Side-chain recognition between a nanobody and a Roadblock/LAMTOR2 domain

The target was a Roadblock/LAMTOR2 domain-containing protein from Acidobacteriota.

Target sequence: MFKETLQAILERTDGSTGAMIMGTDGIAVEKLFTPEANDANLDVAAAEFTSLLRSARRTGEDIGLGGLKEMVVSTEGATVIMRLLSHEYFMVLAMRPEGNYGRGRFELRKAELQLSKEFVL

Starting nanobody, numbered sequentially along the chain: EVQLVESGGGLVQAGGSLRLFCAASGFTVSDAVMAWLRQAPGKRREWVALIWPTGHTRYAKSVKDRFTISRDNAKNTVSLQMNSLKPEDTAIYFCAKLNPSDFSQPDSWGQGTQVTVSS

Predicted complex (target, then binder):
């Protein structure tokens, strides 16, 4: 189920290099990569971004902005979109900088809705 | 036993066309993510095109709009139509079944077929 969801995101998002479902504890639940991910060290990047995501969530709550929904990191070498599924889990989508960012965001929201229908989150 | 056998390579002039074929046995091509890879002398092997079980396709930037991957489920084959060929397309071309746990890694590939594009 999770692997099929990640496959659909990758299949439909041009420029995507990898997708993961992560625990906010930094442990991967599921991951899947395309051939375009040959040089990416996504496992290390995901662990570091988990720490950033926790900090962003805490900051938003501390200053009254509410719960974190989505976080995007754009660099010269990659774009990484992170979207919370629940308090304990989030999705990661990595792509080339020129990848279809708008499609990627859409597919992550679609996957969140699909997973919430199939699981009590 | 999974086997992949490429054919259809050869020598062609720049601007010409060529069609590669991949005969698969031991699995059903429509159940897998299938790819064409290529390797030029002295270079890393690179992906060229892939086709998902659903029939969606994706292409490397260098070949987009010139190459077309397709599949014949009745014959259990995958094809690569290559148009507007350039000397830079000269390589050994491999048909591959991608690993269902990691599409960046081929599970199986054939021995390859040589494509040489003269200027």
């Amino acid at each position: 189920m999770f692997k099929e969801t990640l496959q659909a995101i990758l299949e439909r998002t041009d420029g995507s290099t990898g997708a993961m479902i992560m625990g906010t504890d930094g442990i991967a639940v599921e991951k899947l990569f395309t051939p375009e991910a040959n040089d990416a060290n996504l496992d290390v990047a995901a662990a570091e971004f988990t720490s950033l995501l926790r900090s962003a969530r805490r900051t938003g709550e501390d200053i009254g902005l509410g719960g974190l929904k989505e976080m995007v990191v754009s660099t010269e070498g990659a774009t990484v979109i992170m979207r919370l599924l629940s308090h304990e889990y989030f999705m990661v989508l990595a792509m080339r900088p020129e990848g279809n960012y708008g499609r990627g965001r859409f597919e992550l929201r679609k996957a969140e809705l699909q997973l919430s229908k199939e699981f009590v989150l | 036993e999974v086997q992949l056998v490429e054919s259809g390579g050869g020598l062609v002039q720049a601007g010409g066309s060529l069609r590669l074929f991949c005969a698969a046995s031991g699995f059903t091509v429509s159940d897998a993510v299938m790819a064409w890879l290529r390797q030029a002398p002295g270079k890393r092997r690179e992906w060229v095109a892939l086709i998902w079980p659903t029939g969606h396709t994706r292409y490397a930037k260098s070949v987009k709009d010139r190459f077309t991957i397709s599949r014949d489920n009745a014959k259990n084959t995958v094809s690569l139509q290559m148009n507007s060929l350039k000397p830079e397309d000269t390589a050994i071309y491999f048909c591959a079944k991608l690993n269902p746990s990691d599409f960046s890694q081929p599970d199986s590939w054939g021995q390859g077929t040589q494509v040489t594009v003269s200027s």

Nothing here was measured; every structure and every effect on binding is a computed prediction.

Mutant 1. What Arg58Asn did to predicted binding was weaken it relative to the starting design, the first reference. In CDR2, Arg58 had hydrogen-bonded to the target backbone at Leu10, Thr13 and Ser16 and to the Ser16 side chain, and had formed a salt bridge with target Glu36. The mutant could not be placed reliably on the target. Asparagine, short and neutral, presumably lacked the reach and charge to sustain this network.

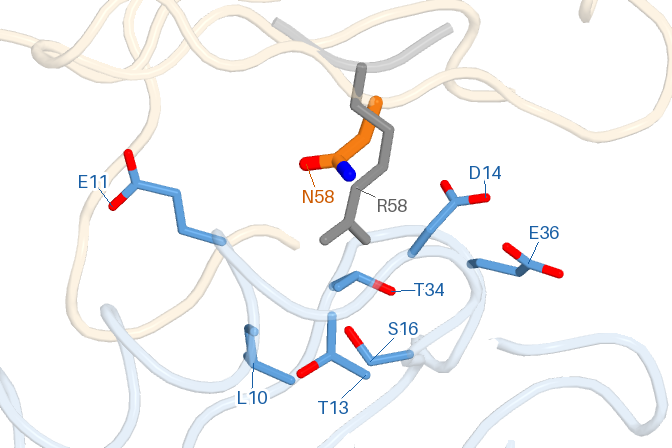
Arg58Asn, with the old side chain in gray, the new one in orange and target residues, including Leu10, Thr13, Ser16 and Glu36, in blue. Only one of the repeated predictions is pictured each time, with dashes for its possible hydrogen bonds; the text goes by what most predictions agree on, which may be fewer bonds.

Mutant 2. For Trp52Arg, the call on predicted binding was worse. This CDR2 tryptophan had rested against Gln7, Leu10 and Glu11 of the target helix, and with arginine no dependable binding geometry emerged. Although arginine might in principle pair with Glu11, a flexible cation was apparently a poor substitute for a broad ring.

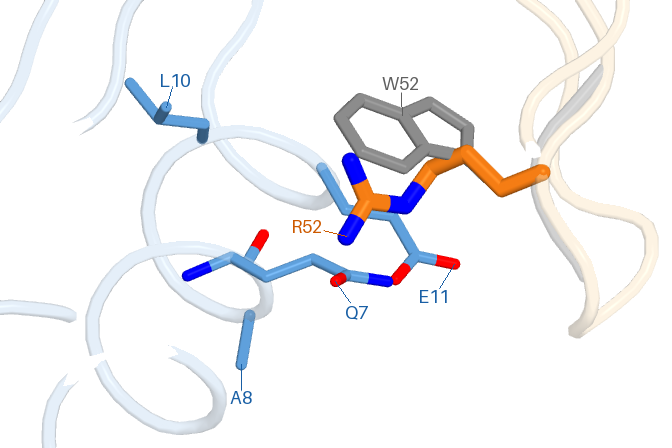
Trp52Arg, laid onto the reference pose, beside target Gln7, Leu10 and Glu11.

Mutant 3. When Trp52Arg and Asp102Leu were introduced together, the predicted verdict for binding was impairment. Asp102, in CDR3, had only grazed target Leu32 and Phe33. Offering these hydrophobic residues a leucine did not make up for the loss of the tryptophan, and the pose was again uncertain.

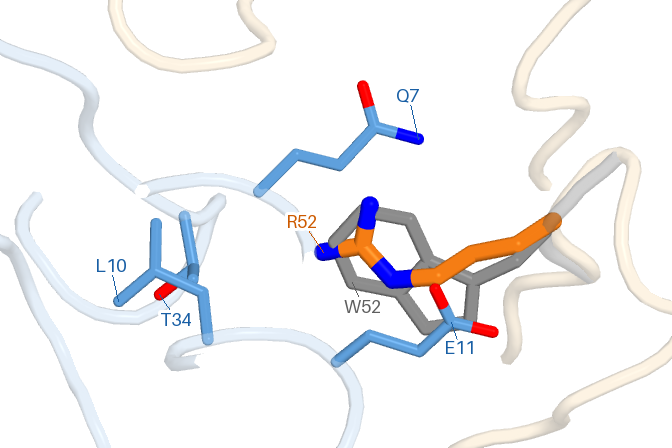
The Trp52Arg edit, superimposed on the reference pose, with target Gln7, Leu10, Glu11 and Thr34.

Mutant 4. What Phe103Tyr did to predicted binding was strengthen it. This CDR3 residue kept its main-chain hydrogen bond to target Phe33 and its packing against Leu32 on the same strand. It now also touched target Thr34, and it hydrogen-bonded to Gln7 where phenylalanine had only packed. The hydroxyl plausibly suited this partly polar site, even though binder Trp52 lost contact with target Gln7 and Leu10. This mutant became the reference.

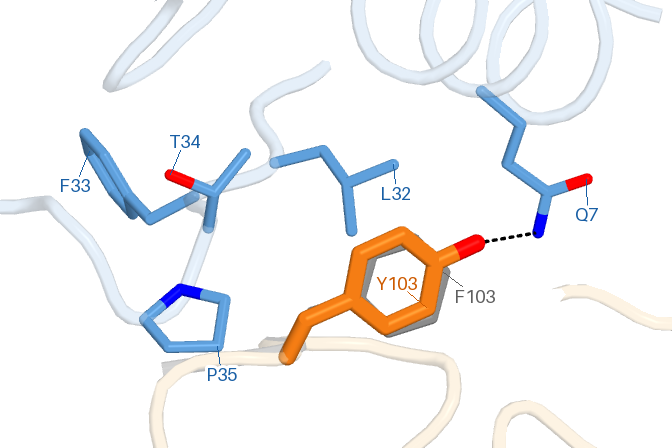
Phe103Tyr among target Gln7, Leu32, Phe33 and Thr34.

Mutant 5. For Ser101Asn, the call was no real difference in predicted binding. The CDR3 serine had lain at the fringe of target Lys3, Lys31 and Leu32, and asparagine reached Lys3 with a hydrogen bond. Such a bond to a flexible lysine may do little more than replace bonds to water. The edit was not kept.

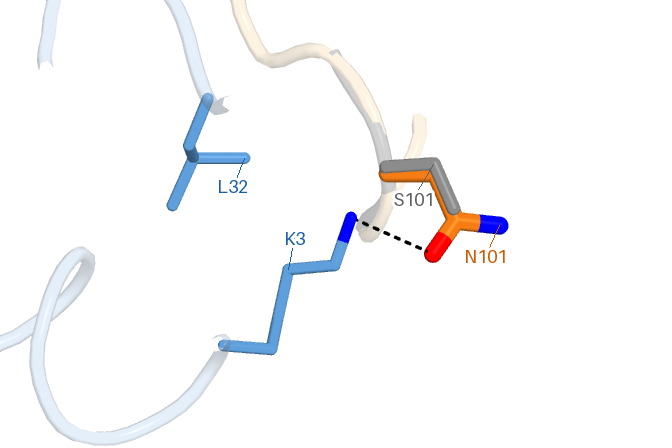
Ser101Asn near target Lys3 and Leu32.

Mutant 6. With Trp52Tyr, the verdict for modelled binding was severe impairment. In the reference, Trp52 packed only against target Glu11, yet its replacement left the complex without a well-defined pose. That modest contact did not explain so large a loss, but aromatic character alone was evidently insufficient here.

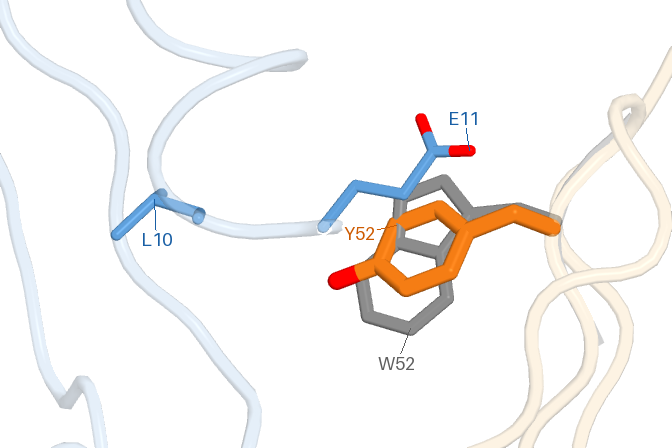
Trp52Tyr beside target Leu10 and Glu11.

Mutant 7. The effect of Leu50Trp on predicted binding was to weaken it. The CDR2 leucine had lain against target Pro35, and tryptophan extended the contact to Glu36. Binder Arg58 also gained a salt bridge to target Asp14, and binder Tyr103 reached Pro35. These gains did not account for the outcome; the bulky indole may have been hard to accommodate beside the target loop.

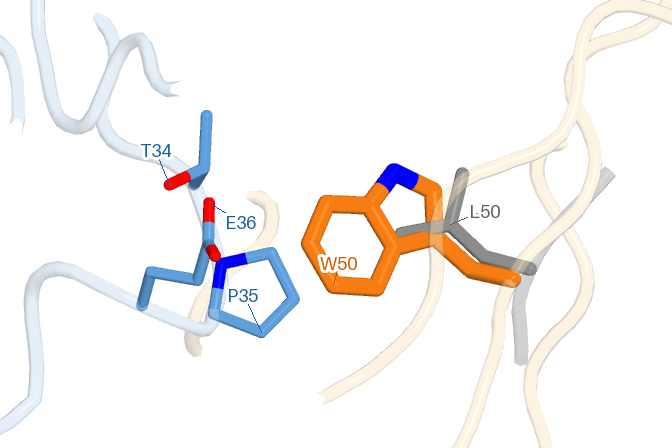
Leu50Trp with target Thr34, Pro35 and Glu36.

Mutant 8. Thr54Tyr drew a call of about equal predicted binding. The CDR2 threonine had packed against target Glu11 and hydrogen-bonded to it. Tyrosine kept the packing but made the bond through its backbone, while binder Trp52 gained contact with target Gln7, Leu10 and Thr34. The rearrangement brought no clear benefit, and the reference stood.

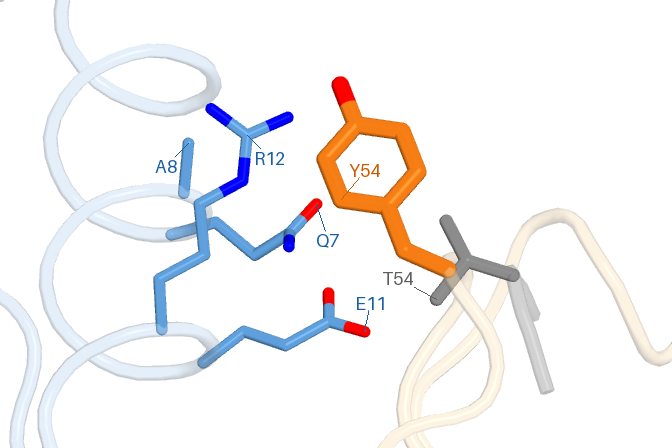
Thr54Tyr alongside target Gln7, Ala8, Glu11 and Arg12.

Mutant 9. When Pro100Trp was introduced, the computed verdict for binding was impairment. Proline had made only glancing contact with target Lys3, Gln7 and Leu32. Tryptophan lay across target Lys3, Glu4 and Gln7, and binder Tyr103 added packing against target Gln7 and Pro35. Covering polar groups with a large ring, or losing the rigidity of proline in CDR3, may have cost more than the new contacts returned.

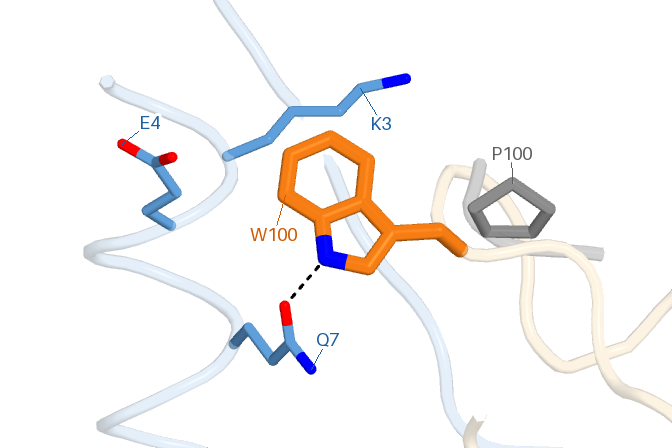
Pro100Trp next to target Lys3, Glu4 and Gln7.

Mutant 10. What His56Ser did to predicted binding was leave it essentially as it was. The CDR2 histidine had leaned on target Glu11; serine preserved that contact and added a hydrogen bond, while binder Tyr103 gained packing against target Gln7. Either polar side chain seemed adequate beside the glutamate, and histidine was retained.

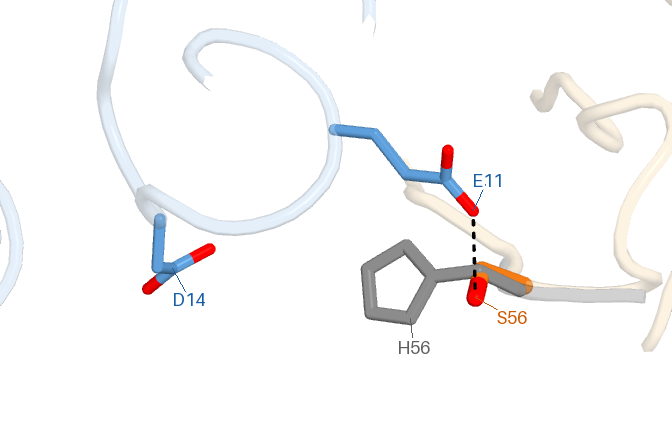
His56Ser with target Glu11 and Asp14.

Mutant 11. For Thr54Gly, the call on predicted binding was better. Glycine gave up threonine's side-chain contacts with target Glu11 and bonded to it through the backbone, and binder Trp52 settled against target Gln7, Leu10 and Thr34. Thr54Tyr had produced the same backbone bond and Trp52 contacts without benefit, so these alone were no explanation. Glycine perhaps let the CDR2 turn adopt this arrangement with less strain. The reference now carried Phe103Tyr and Thr54Gly.

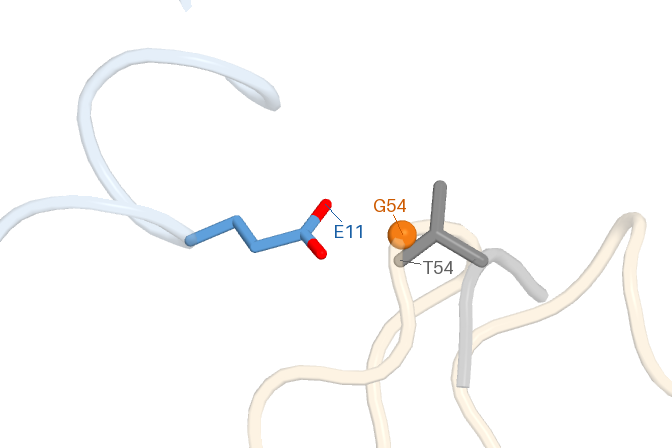
Thr54Gly beside target Glu11.

Mutant 12. With Pro53Leu and Asp102Glu together, the predicted verdict for binding was severe impairment. The CDR2 proline had packed against target Gln7, which leucine scarcely reached, and Glu102 brought its negative charge near target Asp39. Binder Tyr103 shifted from target Gln7 and Leu10 toward Thr34 and Pro35, and binder Ser104 lost its main-chain bond to target Phe33. A loosened turn and charge repulsion were both plausible causes, but this mutant could not separate them.

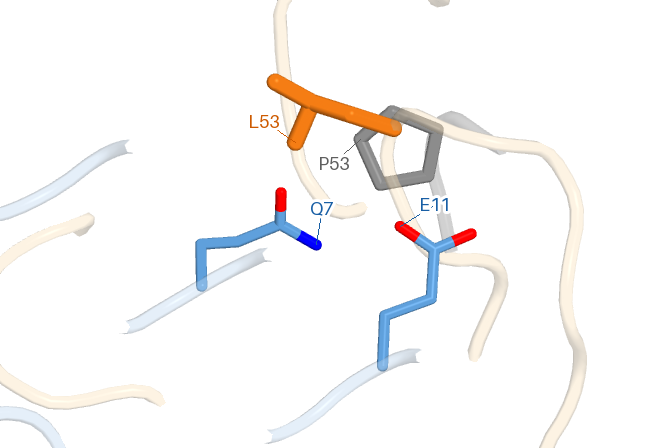
The Pro53Leu edit near target Gln7 and Glu11.

Mutant 13. What Trp52Thr and Arg58Gly jointly did to predicted binding was weaken it greatly. The pair removed both the ring that lay against the target helix and the arginine that linked the target backbone to Glu36. No trustworthy pose remained. Both positions had already proved sensitive, so each loss probably contributed, in unknown proportion.

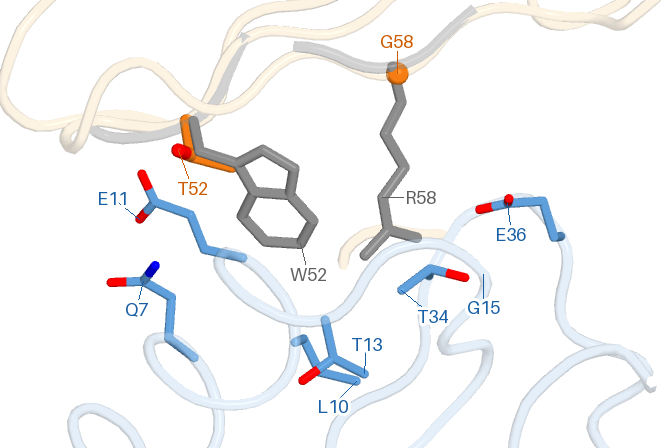
Trp52Thr and Arg58Gly, laid onto the reference pose, with target Gln7, Leu10, Glu11, Thr13 and Glu36.

Mutant 14. Arg58Lys drew a call of far worse predicted binding. Lysine preserved the salt bridge with target Glu36 and the hydrogen bonds to Ser16, but lost those to the target backbone at Leu10 and Thr13. Positive charge was therefore not enough. The site appeared to need the flat guanidinium group, which can donate hydrogen bonds across a wider span than lysine's amine.

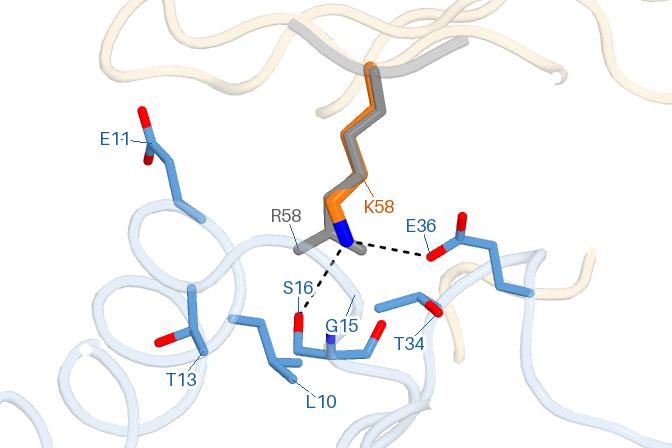
Arg58Lys among target Leu10, Thr13, Ser16 and Glu36.

Mutant 15. When Pro53Ala was introduced, the verdict for modelled binding was impairment. Proline's packing against target Gln7 dwindled to marginal contact with Gln7 and Glu11, much as it had with leucine. The proline ring probably served both to meet the helix and to hold CDR2 in shape.

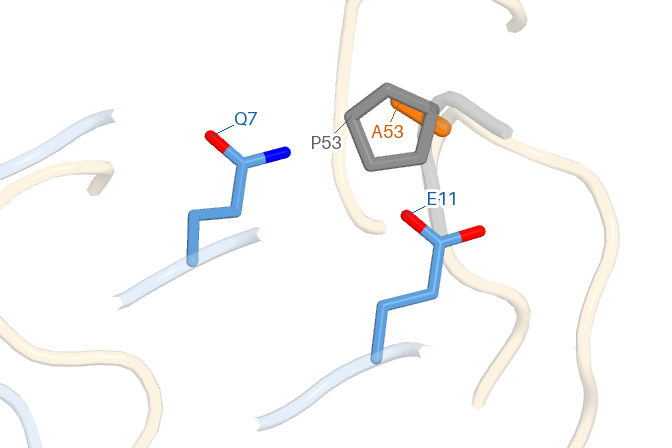
Pro53Ala beside target Gln7 and Glu11.

Mutant 16. The effect of Arg58Asn with Asp102Met was to weaken predicted binding sharply. The nanobody could no longer be positioned with confidence. Arg58Asn had been harmful alone in the starting design, making loss of the arginine network the likelier cause. Whatever methionine did near target Leu32 and Phe33, which aspartate had merely brushed, it did not compensate.

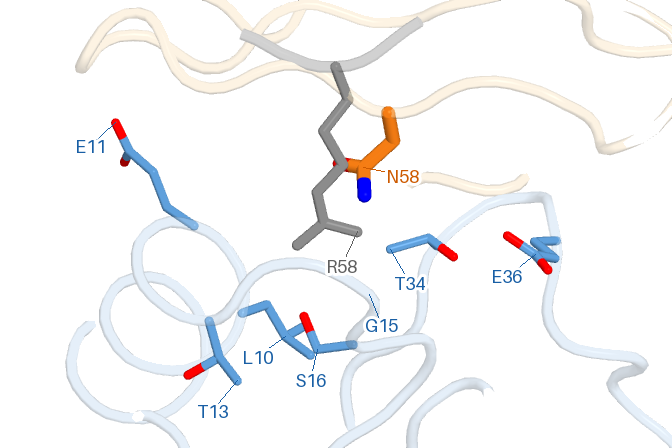
The Arg58Asn edit with target Leu10, Thr13, Ser16 and Glu36.

Mutant 17. For Gly54His, the call on predicted binding was worse. Histidine kept the backbone bond to target Glu11 and added packing and a side-chain hydrogen bond, while binder Tyr103 bonded to target Gln7. However, binder Gly55 lost its own backbone bond to Glu11. This suggested that the fit of the turn around the glutamate mattered more than extra side-chain contacts.

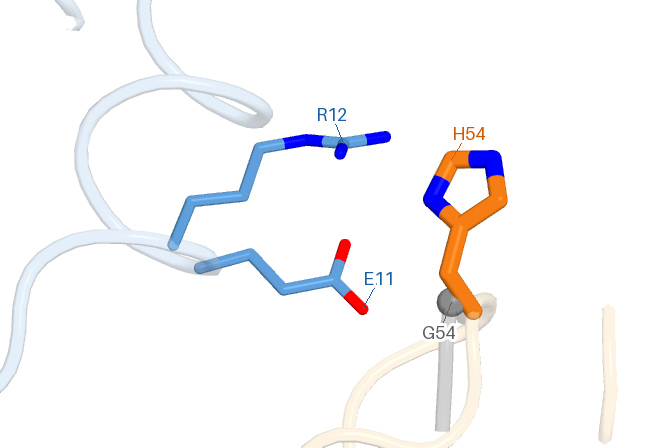
Gly54His near target Glu11 and Arg12.

Mutant 18. With Tyr103Ile, the computed verdict for binding was impairment. In the reference, tyrosine spanned target Gln7, Leu10, Leu32 and Phe33; isoleucine touched only Leu32 and Thr34 and lost the main-chain bond to Phe33. Binder Pro53 and Gly55 also let go of the helix, although binder Ser101 gained a backbone bond to target Lys3. A short, branched side chain seemed unable to bridge helix and strand as the ring had.

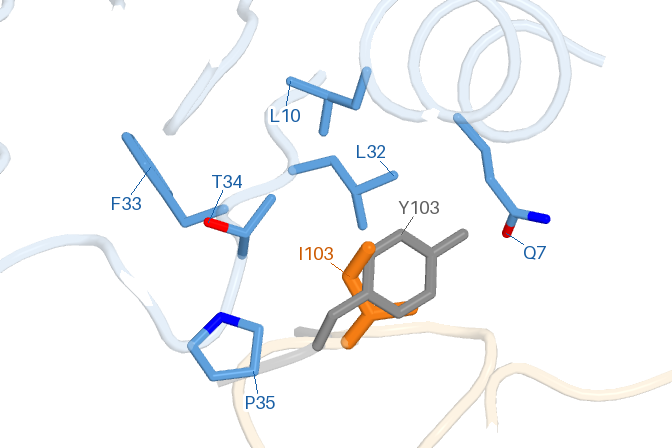
Tyr103Ile among target Gln7, Leu10, Leu32, Phe33 and Thr34.

Mutant 19. What Leu50Phe and Trp52Phe together did to predicted binding was strengthen it. Phe50 covered target Glu36 as well as Pro35, while Phe52 kept target Leu10 and Glu11 but gave up Gln7 and Thr34. Binder Pro53 lost its packing against target Gln7, as did binder Tyr103 against target Leu10 and Phe33. Enlarging one side chain while shrinking its neighbour may have improved their joint fit, but neither edit was tested alone. Both were kept.

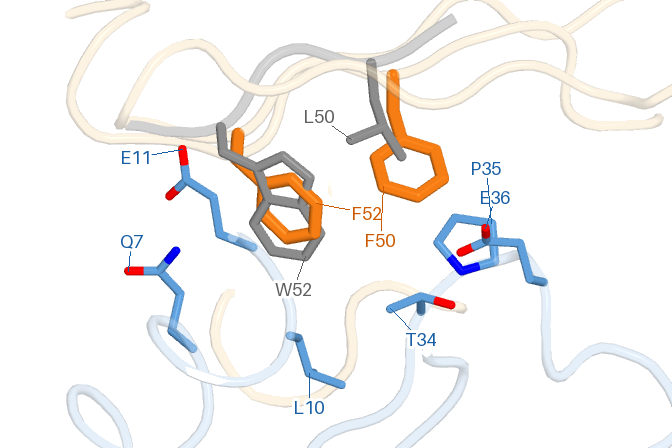
Leu50Phe and Trp52Phe with target Leu10, Glu11, Pro35 and Glu36.

Mutant 19 ranked highest in the series. It carried Leu50Phe, Trp52Phe, Thr54Gly and Phe103Tyr, had a confidently modelled interface, and was predicted to bind far better than the starting design.

Final nanobody: EVQLVESGGGLVQAGGSLRLFCAASGFTVSDAVMAWLRQAPGKRREWVAFIFPGGHTRYAKSVKDRFTISRDNAKNTVSLQMNSLKPEDTAIYFCAKLNPSDYSQPDSWGQGTQVTVSS

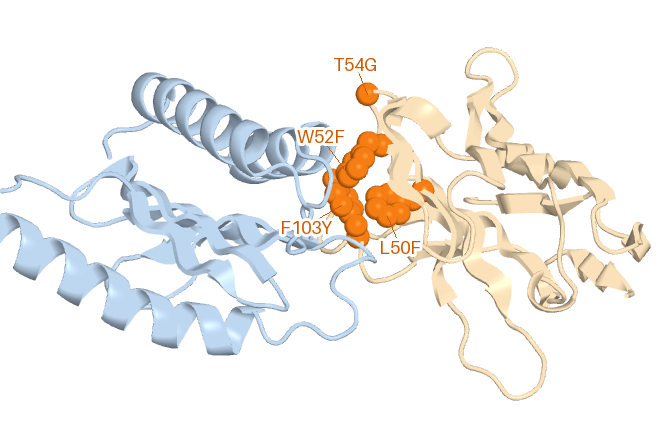
The whole final complex, with the target in pale blue, the binder in pale orange and the side chains that differ from the start as orange spheres.

Against this target, the predictions favored above all an arginine at binder position 58, able to engage the target backbone at Leu10, Thr13 and Ser16 while pairing with Glu36. They favored tyrosine at binder position 103, lying between target Gln7 and Leu32, with its main chain and that of binder Ser104 bonded to target Phe33. Around target Glu11, they preferred a CDR2 turn with proline at 53 and glycine at 54, whereas position 56 accepted histidine or serine. Phenylalanines at binder positions 50 and 52 did best as a pair, the first joining binder Trp47 and Leu98 around target Pro35 and the second lying against the helix.

The predictions disfavored every tested replacement of binder Arg58, even lysine, along with arginine or tyrosine at 52, tryptophan at 50 or 100, isoleucine at 103 and loss of Pro53. A longer acidic side chain at 102, near target Asp39, was also suspect, though never tested alone. Added contacts often brought no gain, and the favored designs were those that preserved the arginine network and the backbone hydrogen bonds while fitting rings of suitable size around them.